# Side-chain replacements in a minibinder for a Pirellulales DUF2314 domain-containing protein

Target, a DUF2314 domain-containing protein from Pirellulales: MKPTALLSCLAIAFSVTGCKSNPETLVVGGYDEAEMASATDRAISEVDAFISDLISERSEHYAVKAPIEDGGVTEHFWLTGVSFSNNRFTGTIDNEPGIVSNVTMGQQYSLGKTEISDWMFIRDGKMHGNYTMRPLLATMPEAEANMYRQMFATP

Starting minibinder: MARRLYAEILAEVRRIGAGRMSRRRKRRILIRLARFRMRRRGSSDDEIHVAVVLIRLATNEELEHLFNGVIEQVEREMEAEQ

Predicted starting complex, target first:
Amino acid sequence: MKPTALLSCLAIAFSVTGCKSNPETLVVGGYDEAEMASATDRAISEVDAFISDLISERSEHYAVKAPIEDGGVTEHFWLTGVSFSNNRFTGTIDNEPGIVSNVTMGQQYSLGKTEISDWMFIRDGKMHGNYTMRPLLATMPEAEANMYRQMFATP
Amino acid sequence: MARRLYAEILAEVRRIGAGRMSRRRKRRILIRLARFRMRRRGSSDDEIHVAVVLIRLATNEELEHLFNGVIEQVEREMEAEQ
């Protein structure tokens, strides 16, 4: 019996040390914005395939990523419990706000299909979509980034 | 702030008993702990979302193993803070 990749990935979630005692130059800002925009473009270009899968209910854990604006600042939220009707997604905000104050976790939210910044679902133990995670891999240790790469269904 | 969340969780585990606690409740507790710990160490919302999805996907065997280990860790951390 081999431990599953899922258990290994969860070890990251429950690490208590949280210590980057390496003080200075570990992570300065974040991701490459051009790569992030390209990831969103890829997600939007495939959104009709996502909707087809969602309606057929062939996969698990459907989510869409919603950019939400508050006072000139934009924060992205994953919506879960997603449905699609009248050319709009509706779902439940599944992240705690860190910047905006006009929504709360657990709130329902709706947006048009081309207003999303990403989508995902799980099929056969692999994560489809979630293209906006790929630029974030450069902001984390390589061992951790490789764990996420092993989960992706596509590069 | 960790102390309040941990005390609340441990009180719930003590009240119900880990052997009688439903898997749905164990997942909820693990998700709360994951959100708290990952946010505190600076994980992105995307990393946290993936962790939550993985907890929801965990098999019954994986869930039980993870839950018992995490609760023991919470207990040790509460003891160490005294």
């Amino acid at each position: 019996m081999k431990p599953t990749a899922l258990l290994s990935c969860l070890a990251i979630a429950f690490s208590v040390t949280g210590c980057k005692s390496n003080p200075e130059t570990l992570v300065v800002g974040g991701y490459d914005e051009a790569e992030m925009a390209s990831a969103t473009d890829r997600a939007i270009s495939e959104v009709d395939a996502f909707i087809s899968d969602l309606i057929s209910e062939r996969s698990e854990h459907y989510a869409v990523k919603a950019p939400i604006e508050d006072g000139g600042v934009t924060e992205h939220f994953w919506l879960t419990g997603v449905s699609f009707s009248n050319n709009r997604f509706t779902g439940t905000i599944d992240n705690e706000p860190g910047i905006v104050s006009n929504v709360t976790m657990g709130q329902q939210y709706s947006l048009g299909k081309t207003e999303i910044s990403d989508w995902m679902f799980i099929r056969d133990g692999k994560m489809h979509g979630n293209y906006t995670m790929r630029p974030l891999l450069a902001t984390m240790p390589e061992a951790e980034a490789n764990m996420y790469r092993q989960m992706f269904a596509t590069p | 702030m960790a102390r309040r969340l941990y005390a609340e969780i441990l009180a719930e585990v003590r009240r119900i008993g880990a052997g009688r606690m439903s898997r749905r409740r164990k997942r909820r507790i693990l998700i709360r702990l994951a959100r708290f710990r990952m946010r505190r160490r600076g994980s992105s919302d995307d990393e946290i979302h993936v962790a939550v999805v993985l907890i929801r996907l965990a098999t019954n065997e994986e869930l039980e193993h993870l839950f018992n280990g995490v609760i023991e860790q919470v207990e040790r951390e509460m003891e160490a803070e005294q």

Every structure and binding outcome described here is a computational prediction, and none has been measured.

## Binder helix 3 and its surroundings

Engineered into the starting design, which serves as the first template, R39→A + E47→R + V50→K is predicted to loosen binding greatly. In the template, binder R39 hydrogen-bonds to the backbone of target E96 and P97, E47 lies against target M140 and Y148, and V50 nestles among target M127, Y148 and M151. The candidate cannot be placed reliably and is dropped. Putting a charged lysine among hydrophobic side chains is a plausible cause, although the three replacements cannot be separated.

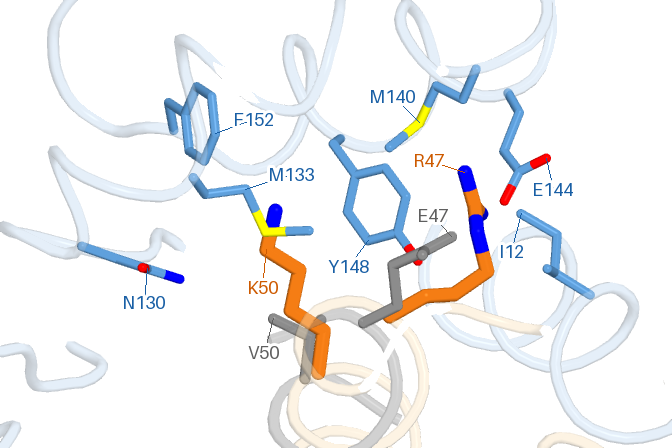
V50→K and E47→R laid onto the earlier pose near target M133, M140, E144 and Y148, with old side chains gray, new ones orange and target residues blue. The close-ups each come from a single predicted structure, whose polar contacts are dashed; the discussion ignores those that don't recur across predictions.

The next change is H49→F, and the predicted verdict is strongly stabilizing for binding. On helix 3, the histidine rests only against target W78, whereas the phenylalanine also reaches target A63, T80, D94 and M120. A larger, nonpolar ring probably covers this strand surface better, outweighing the contacts that binder L54 and R56 lose with target C9 and H61. This candidate becomes the template.

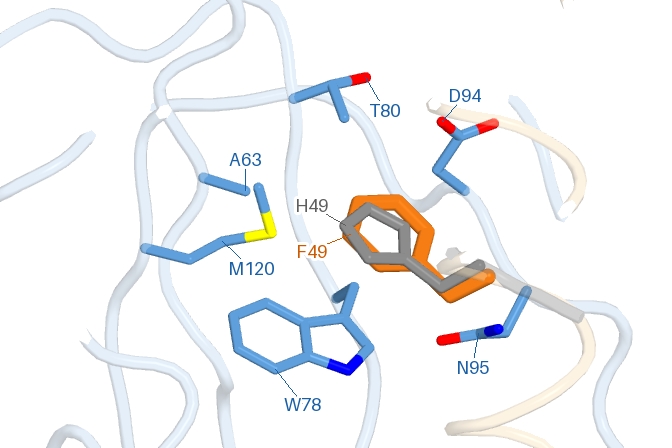
H49→F with target A63, W78, T80, D94 and M120.

Following A34→V + R39→E + D46→F, the complex shows severely impaired predicted binding. In the template, binder A34 touches target F14, R39 pairs with target E96, and D46 forms a salt bridge with target K65 and a hydrogen bond with W78. Glutamate would face a like charge, and phenylalanine can make neither of the aspartate's bonds. Either could contribute, but no dependable pose emerges to check this, and the template stays.

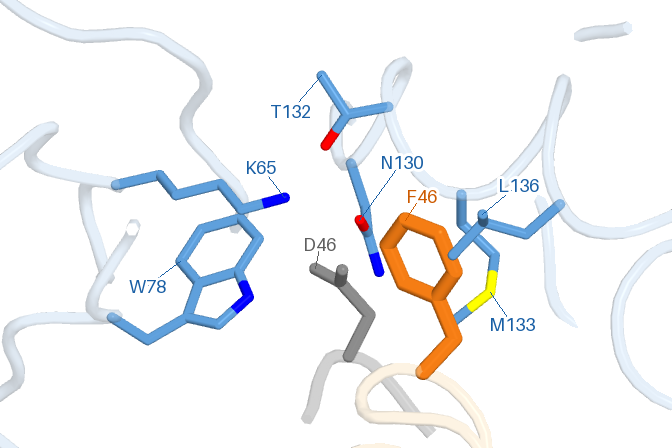
D46→F laid onto the earlier pose near target K65, W78, M133 and L136.

Introduced into the template, A51→V + L54→S + Q73→E is expected to weaken binding sharply. Beforehand, binder A51 grazes target L10 and A13, L54 sits against target L10 and M151, and Q73 hydrogen-bonds to the backbone of target F14. The candidate has no trustworthy pose and is discarded. Serine may be too small and polar for the site at position 54, though the other replacements may share responsibility.

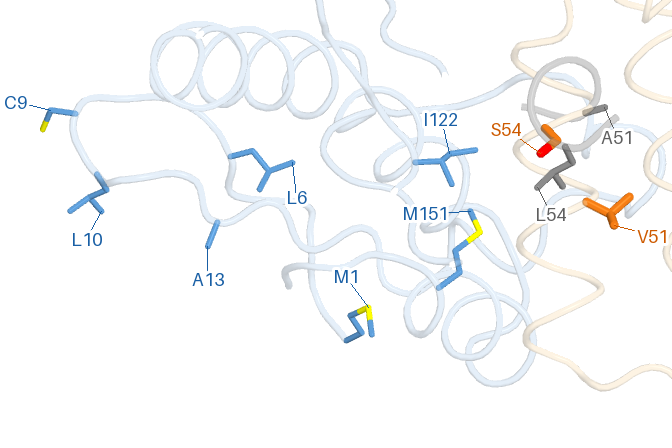
L54→S and A51→V with target L6, C9, L10, A13 and M151.

## Binder contacts near target F14, H61 and D94

For R39→Y + R56→W + V70→W, the computed verdict is destabilizing. Binder R39 and R56 form salt bridges with target E96 and D94, respectively, and their aromatic successors find no lasting contact. The binder adopts a different pose, with W70 against target E144, whereas V70 lies on target F14. Lost charge pairing and added bulk are both possible causes, and none of the replacements is kept.

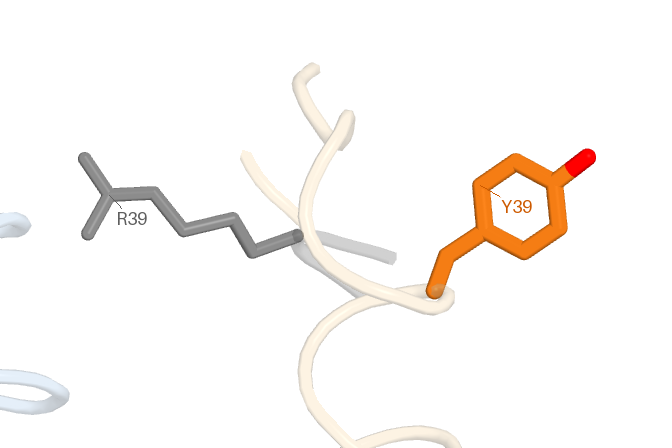
R39→Y, with the old binder laid onto the new pose and no target residue close enough to draw.

With L66→V, the complex shows essentially unchanged predicted binding. On helix 4, the leucine touches target L7 and F14, while the valine touches L10 and F14, and binder L54 regains target C9. The smaller side chain appears to trade one hydrophobic neighbour for another. The template retains leucine.

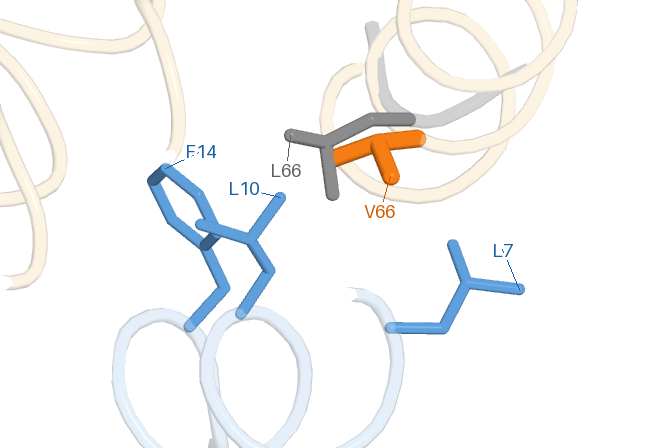
L66→V with target L7, L10 and F14.

Built into the template, L57→E is predicted to preserve binding. The leucine, on helix 3, lies against target H61 and I122. Glutamate gives up I122 but stays on H61 and adds a hydrogen bond to it, while binder R37 loses its packing against target F14. The new bond may offset the lost nonpolar contact, and the replacement is not adopted.

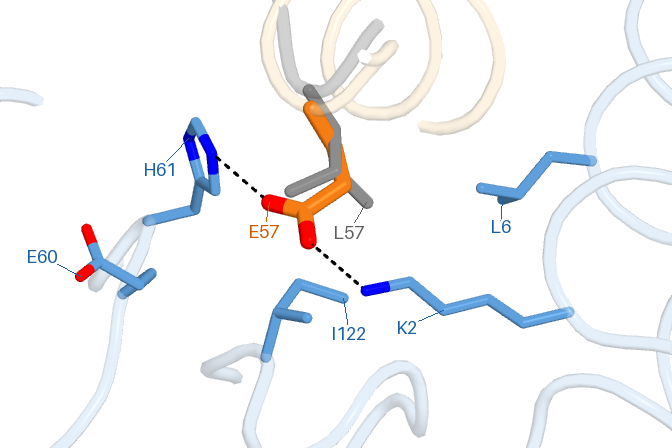
L57→E with target E60, H61 and I122.

The candidate R35→I + L66→I + E77→Y is computed to be strongly destabilizing. In the template, binder R35 on helix 2 engages target D94 through a salt bridge and a backbone hydrogen bond, and also leans on target M105. Binder L66 touches target L7 and F14, while E77 has no persistent partner. No reliable pose results, and the candidate is set aside. Isoleucine's inability to bond with D94 is a likely factor, though it is not tested alone.

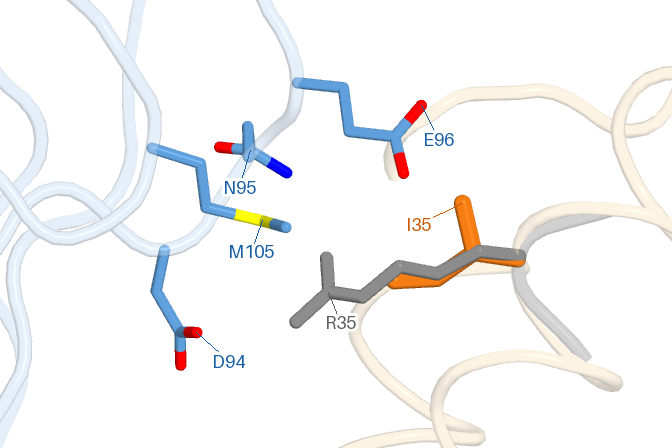
R35→I laid onto the earlier pose near target D94, N95, E96 and M105.

Following R35→K alone, predicted binding is severely impaired. Lysine keeps the positive charge but holds none of the arginine's contacts with target D94 and M105. The pose shifts, with binder L33 and R37 losing their packing on target F14, and E62 leaving target P3. Charge alone thus seems insufficient, and the reach and flat, hydrogen-bonding guanidinium group of arginine probably matter. The template keeps R35.

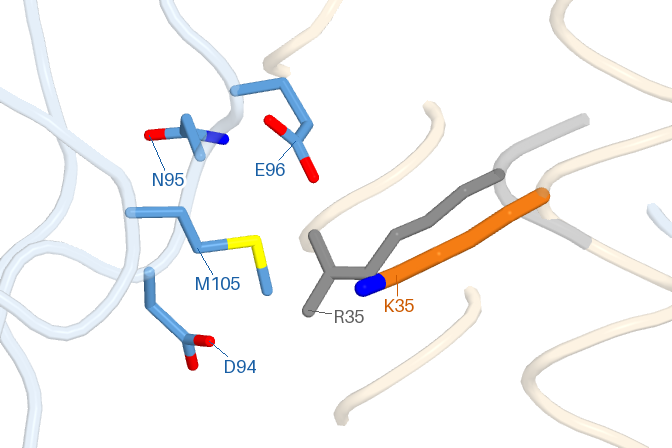
R35→K with target D94, N95, E96 and M105.

## Binder loops and the flanking helices

Engineered into the template, M1→N + S43→F + H65→E is predicted to tighten binding. In the loop between helices 2 and 3, binder S43 has no stable partner, but F43 settles against target I12 and K20, and nearby R41 gains contact with target S15. Binder position 1 stays clear of the target, and position 65 loses its contact with target L7. The new ring, lying on an isoleucine and presumably the nonpolar stretch of a lysine, offers the simplest explanation, although no candidate isolates it. All three replacements enter the template.

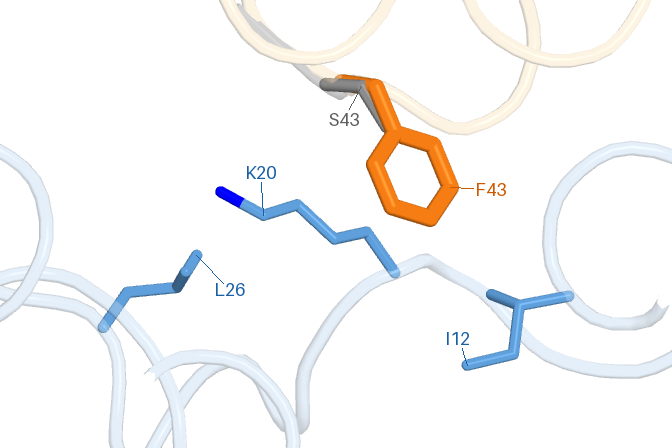
S43→F with target I12, K20 and L26.

For R35→Q, the predicted verdict is strongly destabilizing. Glutamine only brushes target D94 and M105, without the arginine's salt bridge or backbone hydrogen bond. Taken with the lysine result, this suggests that the site needs charge, length and hydrogen-bonding geometry together. Arginine is retained.

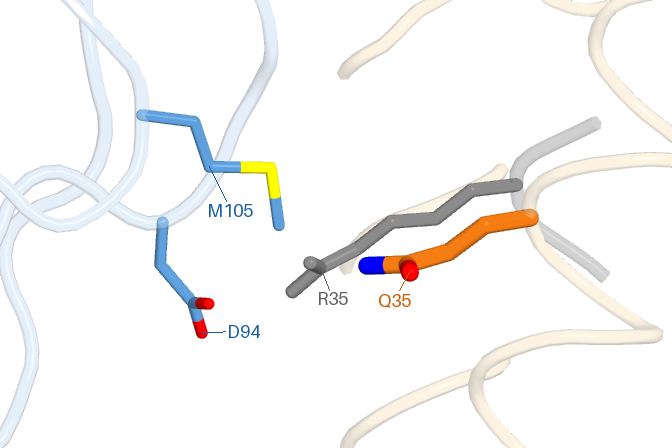
R35→Q with target D94 and M105.

After Q73→I, the complex shows about the same computed binding. In the current template, this helix 4 glutamine only skims target F14 and V16. Isoleucine rests on V16, but binder E77 loses that same partner, and R41 exchanges its packing on target S15 for G18. Contact seems to be redistributed without net gain, and the template stays.

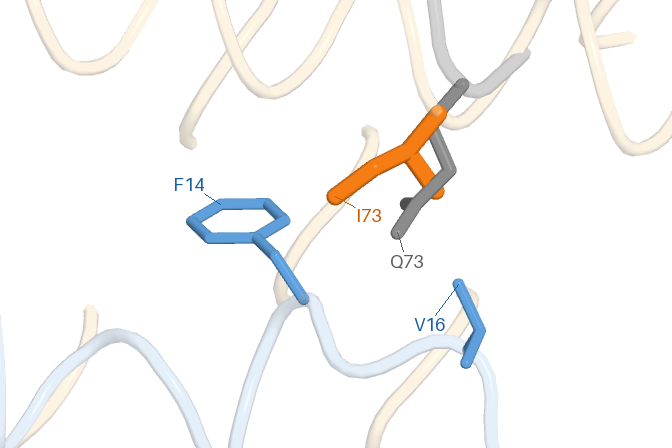
Q73→I with target F14 and V16.

Placed in the template, E65→D is expected to preserve binding. Neither acidic side chain holds a contact with the target, which probably explains why shortening this helix 4 residue matters little. Binder R41 loses its packing on target S15 at no evident cost. The replacement is not carried forward.

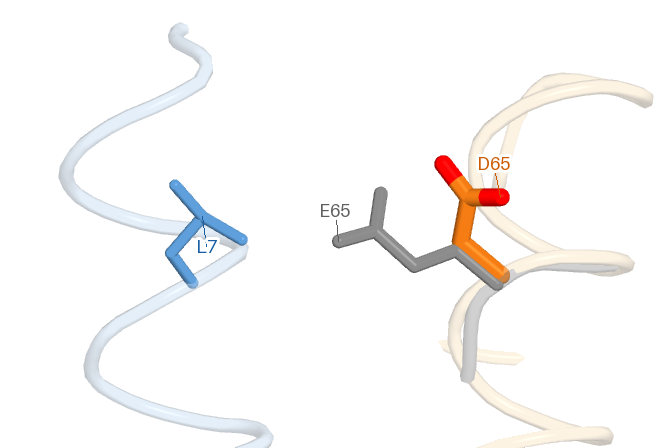
E65→D with target L7.

The change E65→A is predicted to be neutral for binding. Alanine also stays out of contact, while binder R39 gains a salt bridge with target E96. Since removing the acid makes little difference, the charge at position 65 is unlikely to explain the earlier three-replacement gain. Glutamate remains in the template.

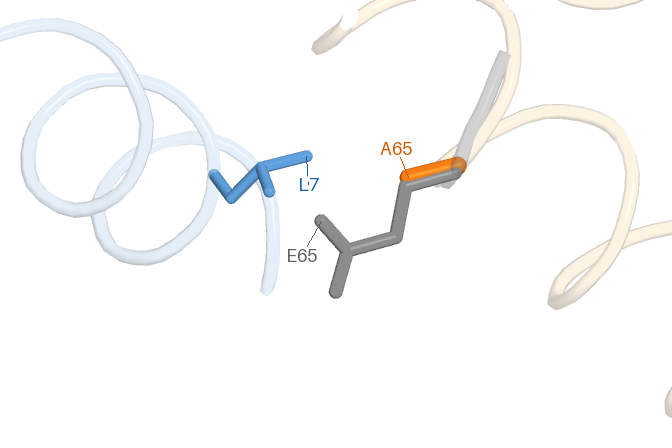
E65→A with target L7.

Following R41→Q, modelled binding is about unchanged. On helix 2, the arginine hydrogen-bonds to the backbone of target I12, S15 and G18, and its own backbone bonds to that of target K20. Glutamine keeps only the bond to S15. The contacts do not explain why so much can be lost at so little cost. The template is unaltered.

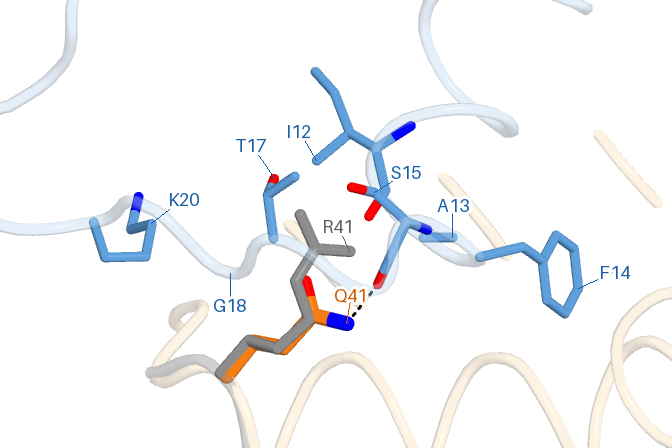
R41→Q with target I12, S15, G18 and K20.

## Binder contacts with the target's N-terminal helix and strands

Engineered into the template, R39→H + D46→F + E62→W is predicted to loosen binding greatly. Binder position 39 loses its hydrogen bond to the backbone of target P97, and position 62 moves from the fringe of target P3 and L6 to Q150. F46 abandons the aspartate's bonds to target K65 and W78 and lies on H61, A63, W78, T80 and M120, largely the surface that binder F49 covers in the template. In this shifted pose, binder R35 loses its salt bridge with target D94. The added ring may compete for the F49 site, but its effect is not isolated. The candidate is dropped.

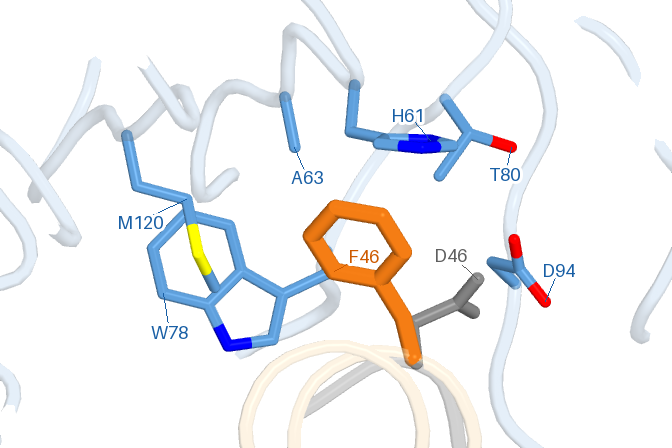
D46→F with target H61, A63, W78, T80 and M120, the old binder laid onto the new pose.

For E62→R, the computed verdict is neutral. The glutamate, on helix 4, makes only glancing contact with target P3 and L6. Arginine lies against target L7, while binder R41 loses its packing on target S15. With no charged partner engaged in either case, reversing the charge appears to matter little. The template keeps glutamate.

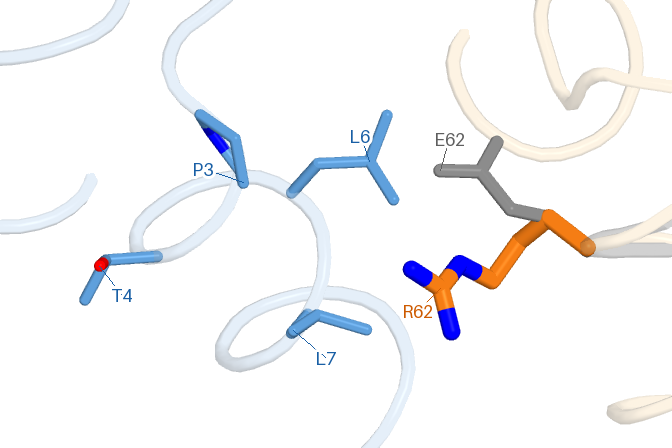
E62→R with target P3, L6 and L7.

With L54→V, the complex shows little change in predicted binding. Valine keeps the leucine's contacts with target L6, C9 and L10 but no longer reaches M151, and binder I55 loses target L10. The site seems to accept a shorter hydrophobic side chain, in keeping with the possibility that polarity hurt the earlier serine candidate. The replacement is not adopted.

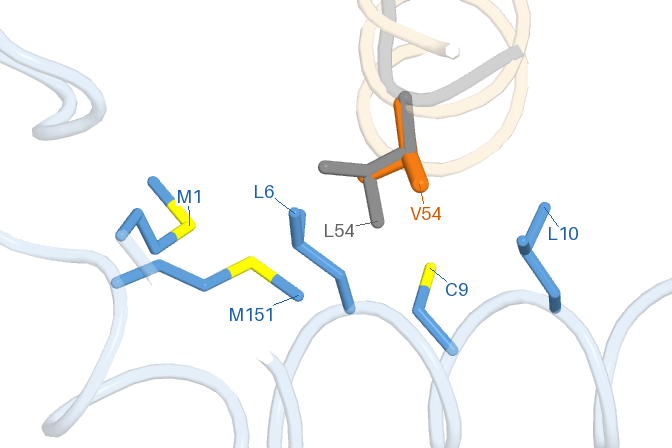
L54→V with target L6, C9, L10 and M151.

Introduced into the template, L30→I + A51→R + R56→L is expected to weaken binding drastically. Beforehand, binder L30 rests on target F14, A51 lies just within reach of target L10 and A13, and R56 touches target H61 and pairs with D94. The candidate yields no credible pose and is discarded. A long, charged residue at position 51 may crowd a nonpolar site, and leucine cannot pair with D94, but these effects cannot be told apart.

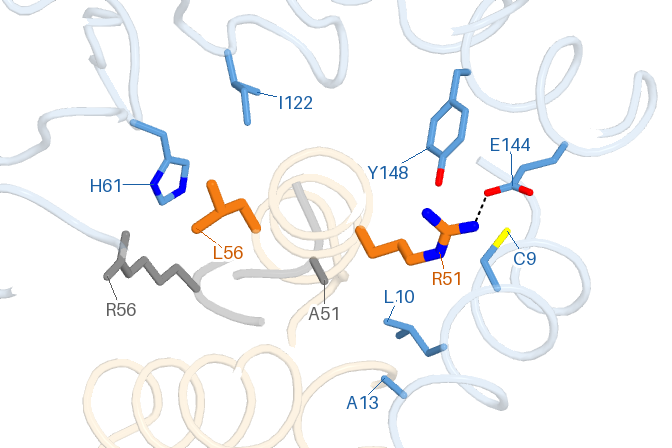
A51→R and R56→L laid onto the earlier pose near target L10, A13, H61 and Y148.

## The interface as a whole

The best design carries M1→N + S43→F + H49→F + H65→E. It has a confidently modelled interface and is predicted to bind far better than the starting design.

Final minibinder: NARRLYAEILAEVRRIGAGRMSRRRKRRILIRLARFRMRRRGFSDDEIFVAVVLIRLATNEELEELFNGVIEQVEREMEAEQ

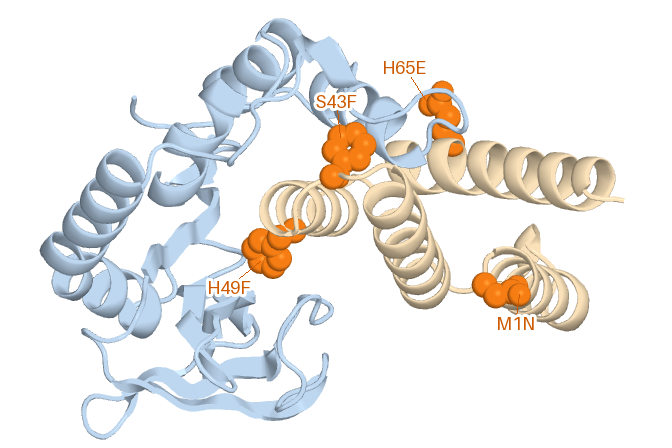
The final complex, with the target pale blue, the binder pale orange and the side chains that differ from the start as orange spheres.

The predictions most clearly favor phenylalanine at binder position 49, covering the target surface around W78 and M120, and arginine at position 35, bonded to target D94. Neither lysine nor glutamine stands in for that arginine. Phenylalanine at position 43, against target I12 and K20, also appears favorable, though it is only tested in combination.

Around these positions, the modelled interface is largely hydrophobic. Binder V50 meets target M127, Y148 and M151, leucine or valine at position 54 meets target L6, C9 and L10, and binder L30, L33, A34, I55, L66 and V70 gather around target F14. Binder D46 and R56 add salt bridges to target K65 and D94.

On the weaker evidence of combined replacements, the predictions favor keeping those salt bridges and R39, keeping position 51 small, and avoiding polar or charged side chains at positions 50 and 54. Positions 41, 57, 62, 65, 66 and 73 tolerate the single replacements tried, with no predicted gain in binding.